# Mutating a minibinder against a PB1 domain

A lysine on one strand of the target offers a binder both a charged tip to pair with and a long hydrocarbon stem to lean on. The target is a PB1 domain-containing protein from Percomorphaceae fish, and the binder is a 94-residue miniprotein. Every structure and every effect on binding described here is computed, not measured.

Target sequence: MHTAGMLASNGSIMDLDSELVKIKAHYRGDMLIADLAATVNFVELREEVRKMCSVAKQQPITLKWIDDEGDPCTISSQMELEEAFRIYNRTKRSGLLLHVFPSIPERPGMPCPGEDSE

Starting binder: QLRLRRRGDFEIDEQDLKALWILFDDYQAEEARQFELWLAMKRAKFERKHGGSPGWEAQFERRRARWTAMFEREAAAREAEFRADIEKLRRAMQ

That lysine is the target's K64. The binder's first helix lies across it and the neighboring strands, its N-terminal loop runs along target M31 and I33, and its second helix reaches target H26 and G29. Each candidate mutates the current lead, initially the starting binder, and is compared with it.

## R7I and L20G

This candidate ranks about level with the current lead and is set aside. In the binder's loop, R7 makes a backbone hydrogen bond with target M31 and rests on I33, which isoleucine only grazes. In the first helix, glycine gives up nearly all of L20's packing against target H26, L97 and H99. The contacts do not explain why these losses are tolerated.

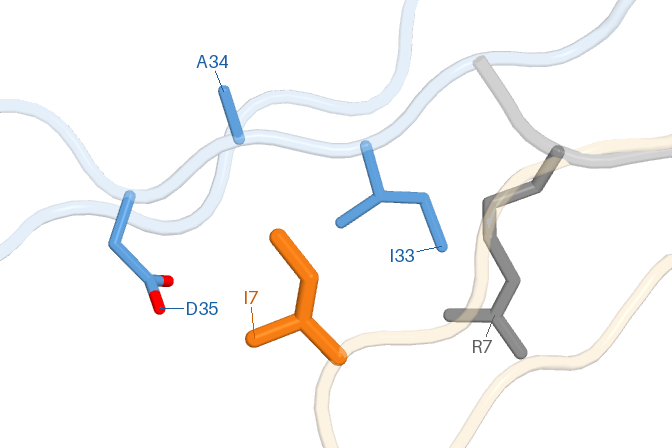
R7I near target I33, A34 and D35, with the old binder overlaid on the new pose; close-ups show old side chains gray, new ones orange and target residues blue. These views use one predicted model apiece and draw its polar contacts as dashes; the text goes by what most predictions agree on, which may be fewer bonds.

## E74N

By the model, E74N makes the binder less likely to bind, so it is dropped. In the second helix, E74 only brushes target P108 and G109, and asparagine finds no lasting partner. The cost may be indirect, since binder E11 loses its salt bridge to target K22 and its backbone hydrogen bond to K24.

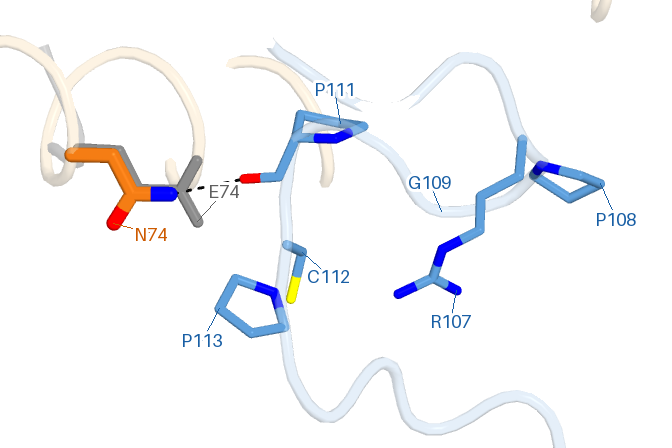
E74N beside target P108, G109 and P111.

## F35L and R78F

The pair ranks lower and is not kept. Binder R78, in the second helix, has no regular partner, whereas phenylalanine reaches target F101. In the first helix, F35L removes a light touch on target P108 and G109, and nearby W38 leaves target P111. A new aromatic contact does not guarantee a better design.

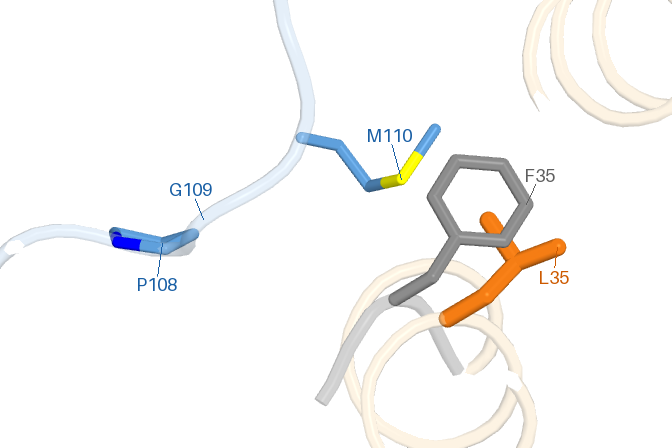
F35L with target P108, G109 and M110.

## D26L

This candidate ranks far lower and is discarded. Binder D26, in the first helix, forms a salt bridge with target K64 and lies against P72. With leucine, the model cannot place the binder reliably, plausibly because the lysine's charged tip is left without a polar partner here.

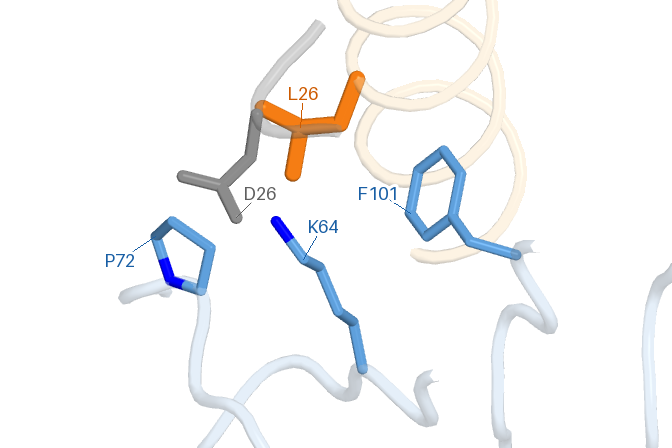
D26L with target K64, P72 and F101.

## L89E

The model finds L89E much less likely to bind, and the lead stands. Near the end of the second helix, L89 nestles against target H26, G29 and M31. Glutamate yields no trustworthy pose, which suggests that this partly covered spot is a poor place for a negative charge.

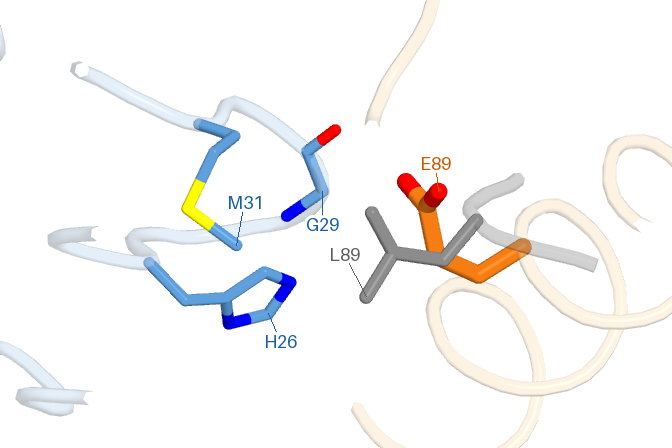
L89E with target H26, G29 and M31.

## L4V

Valine ranks higher, and this candidate becomes the current lead. From the binder's loop, L4 reaches E48, V49 and M52 on a target helix, while V4 keeps only M52. Binder W38 and W67 also leave target P111. A shorter side chain may let the loop settle more easily, but the contacts alone do not account for the gain.

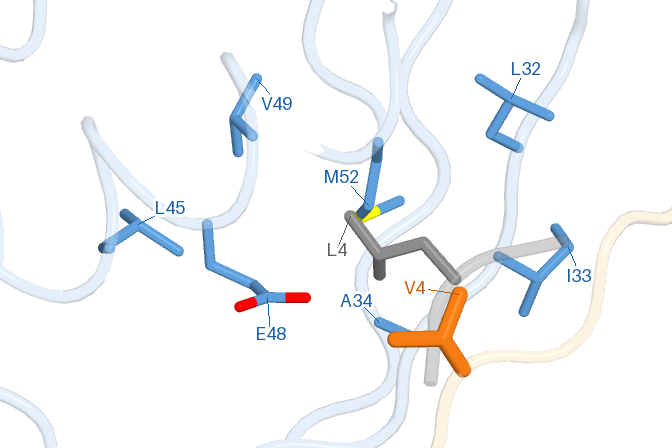
L4V facing target E48, V49 and M52.

## E31R and Q34H

Together these mutations make the binder far more likely to bind, by the model, and both enter the lead. In the first helix, E31 has no stable target contact and Q34 merely skims target P108. Now R31 lies against target I104, while H34 meets I104, E106 and P108 and hydrogen bonds to the backbone of P105. Binder Y27 also reaches I104, and L20 gains a backbone hydrogen bond to target H99.

Arginine's long stem and histidine's polar ring seem well suited to a loop offering both nonpolar surface and exposed backbone, though the credit cannot be divided between them.

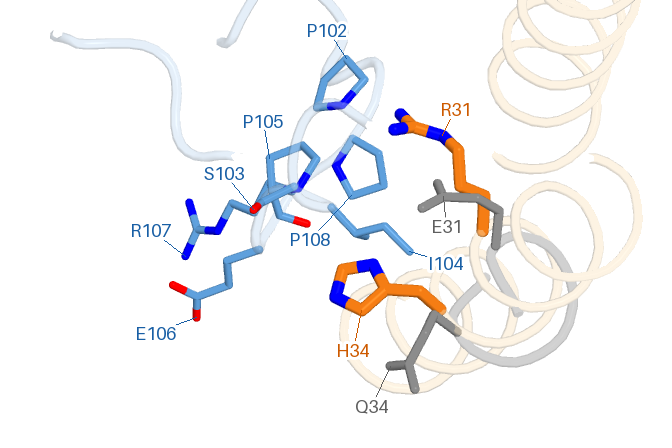
Q34H and E31R along target I104, P105, E106 and P108.

## V4L and H34D

This combination ranks much lower and is abandoned. In the current lead, binder V4 only skims target I33 and A34, and leucine restores packing on target E48, V49 and M52. Aspartate, however, loses H34's hold on the target's I104–P108 loop, perhaps because it is short and shares the charge of target E106. Either mutation could contribute, as leucine has already ranked below valine.

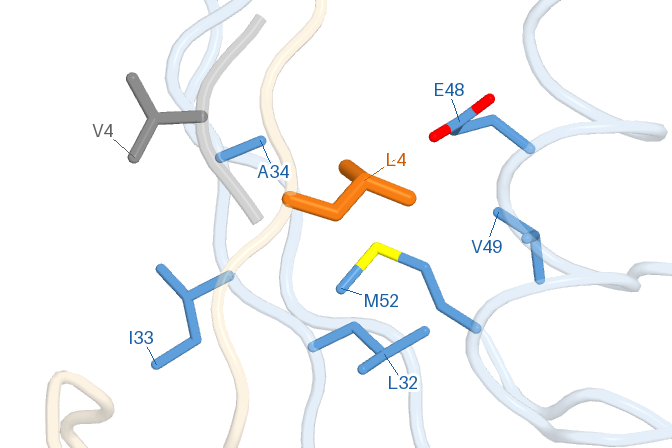
V4L near target A34, E48, V49 and M52, with the old binder overlaid on the new pose.

## D26S

Serine leaves the ranking essentially unchanged, so the lead keeps D26. The salt bridge to target K64 becomes a hydrogen bond, and contact with target P72 survives. Taken with D26L, this suggests that the lysine needs a polar partner here, but not necessarily a charged one.

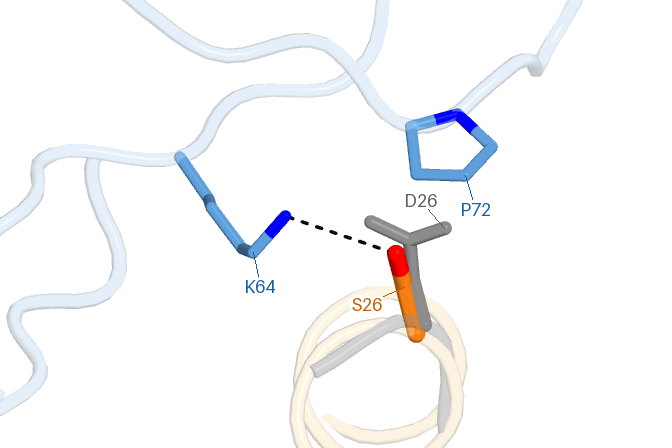
D26S with target K64 and P72.

## L20V and D26E

By the model, this candidate is far less likely to bind, and it goes no further. Binder V20 still touches target H99 but loses H26, L97 and the backbone hydrogen bond. Glutamate preserves the contacts with target K64 and P72, although binder Y27 slips off K64. Valine's branching may suit the helix poorly, or the longer acid may shift it. Lost bulk alone is a weak explanation, since the candidate carrying L20G held its rank.

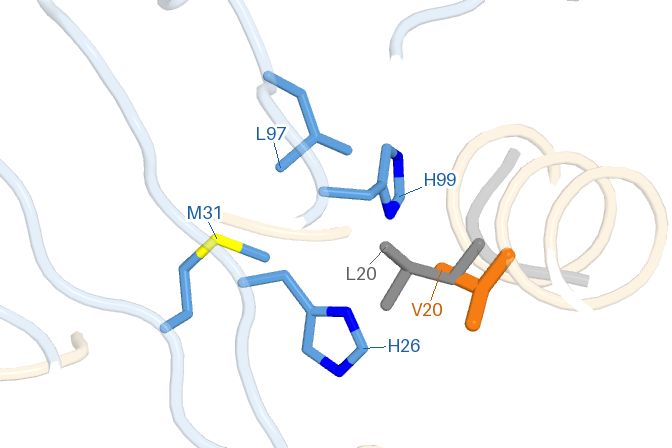
L20V with target H26, L97 and H99.

## L23Y and R31T

A far lower rank rules this pair out. Binder L23 sits at the center of the interface, among target K64, W65, I66, P72, H99 and F101, and R31 covers target I104. The model gives no dependable pose for the mutant. Tyrosine may overfill the central site, and threonine may fall short of I104, but the effects cannot be separated.

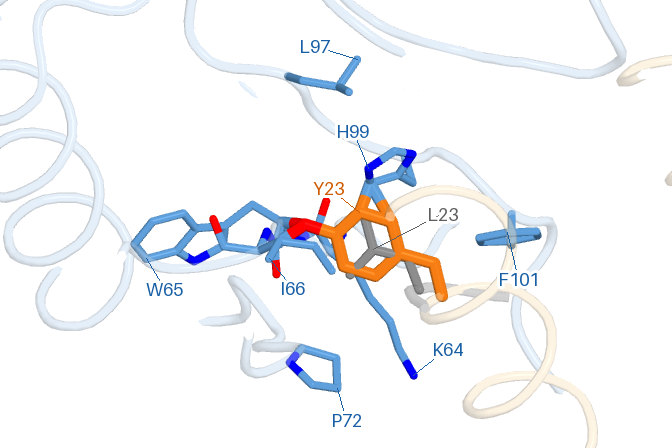
L23Y among target K64, W65, I66, H99 and F101.

## L23I and H34D

The model again judges binding much less likely, and the lead is retained. Isoleucine keeps L23's contacts except target P72, whereas D34 has no persistent contact with the target. Binder D26 also loses its salt bridge to target K64, and Y27 its hydrogen bond to target P102. Both candidates carrying H34D fall steeply, which casts suspicion on the aspartate.

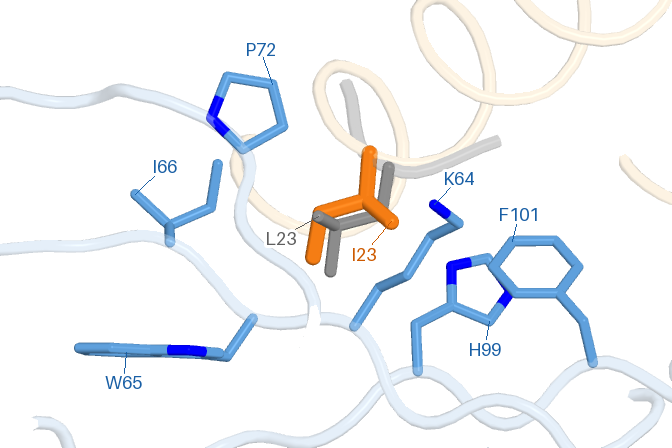
L23I with target K64, I66, P72 and F101.

## D16W

Tryptophan ranks far below the current lead and is rejected. Early in the first helix, D16 forms a salt bridge with target K24. The large ring instead lies on target M31 and L97, the pose shifts, and binder I12 loses target M31. The new packing apparently cannot make up for the lost charge pair and the displacement.

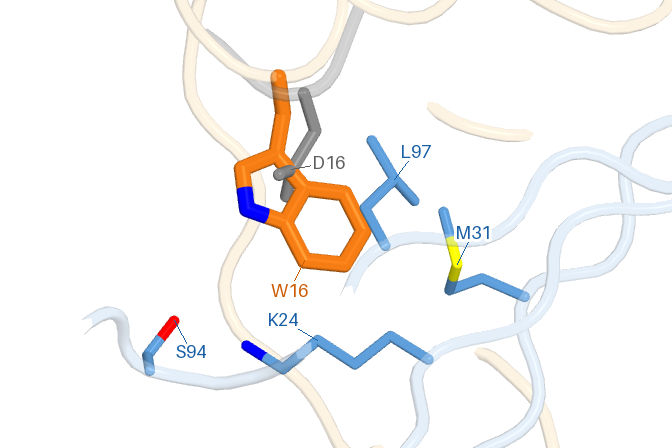
D16W with target K24, M31 and L97.

## R7A

With R7A the binder is more likely to bind, by the model, and this candidate takes over as lead. In the preceding lead, R7 makes only glancing contact with target D30, M31 and L32. Alanine packs against target M31 and I33 and recovers the backbone hydrogen bond to M31. A small side chain probably helps the loop lie close to the target strand, an advantage that the bulkier isoleucine did not show when paired with L20G.

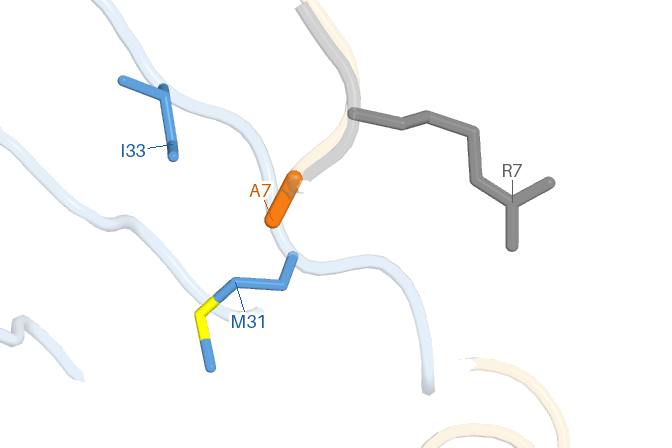
R7A against target M31 and I33, with the old binder overlaid on the new pose.

## E30S

The ranking hardly moves, and E30 stays. This first-helix glutamate forms a salt bridge with target K64 and rests on I104, while serine only grazes I104. The bridge seems dispensable, perhaps because binder D26 still pairs with the same lysine.

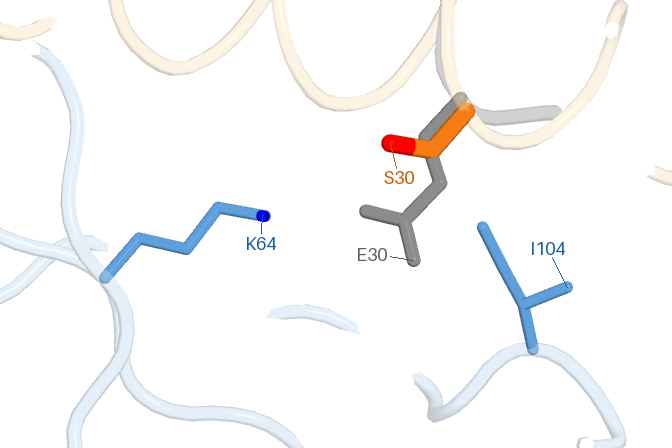
E30S with target K64 and I104.

## L23I

On its own, L23I is about as likely to bind as the current lead, by the model, and is not adopted. Isoleucine loses target P72 but still meets K64, W65, I66, H99 and F101. This tolerance points to H34D as the main cause of the earlier pair's decline, although the lead has since gained R7A.

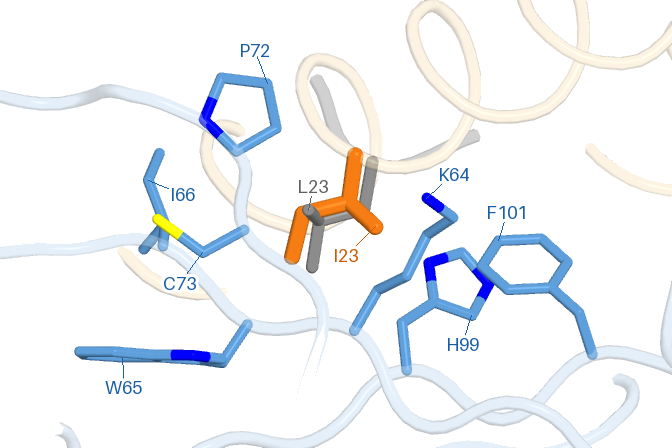
L23I among target K64, W65, I66, H99 and F101.

## What this target wants from a binder

The best design carries L4V, R7A, E31R and Q34H. It ranks far above the starting binder, and its interface is predicted with confidence.

Final binder: QLRVRRAGDFEIDEQDLKALWILFDDYQAERARHFELWLAMKRAKFERKHGGSPGWEAQFERRRARWTAMFEREAAAREAEFRADIEKLRRAMQ

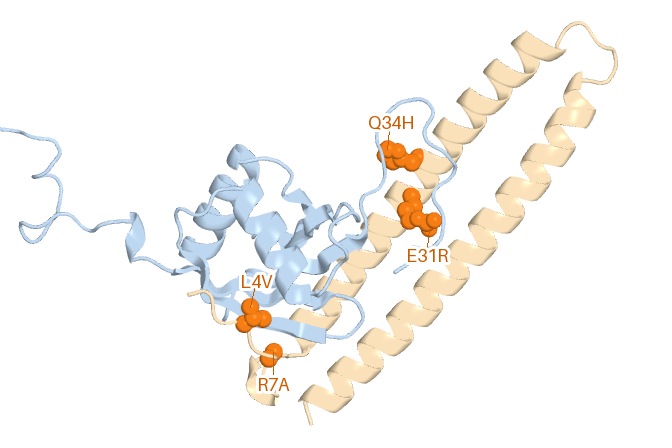
The final complex, with the target pale blue, the binder pale orange and side chains that differ from the start as orange spheres.

Along the binder's first helix, the predictions favor leucine or isoleucine at position 23, against target W65, I66 and F101. Beside it, position 26 needs a small polar partner for target K64, either aspartate or serine, and position 16 suits an aspartate facing target K24. Arginine at 31 and histidine at 34 are favored as a pair for engaging the target loop around I104.

Elsewhere, the predictions favor small nonpolar residues in the binder's loop, valine at 4 and alanine at 7, and leucine at 89 against target H26 and G29.

They argue against leucine at binder position 26, tryptophan at 16, asparagine at 74, glutamate at 89 and, most likely, aspartate at 34. The pairs F35L with R78F, L20V with D26E, and L23Y with R31T are also disfavored, without a clear culprit in any of them.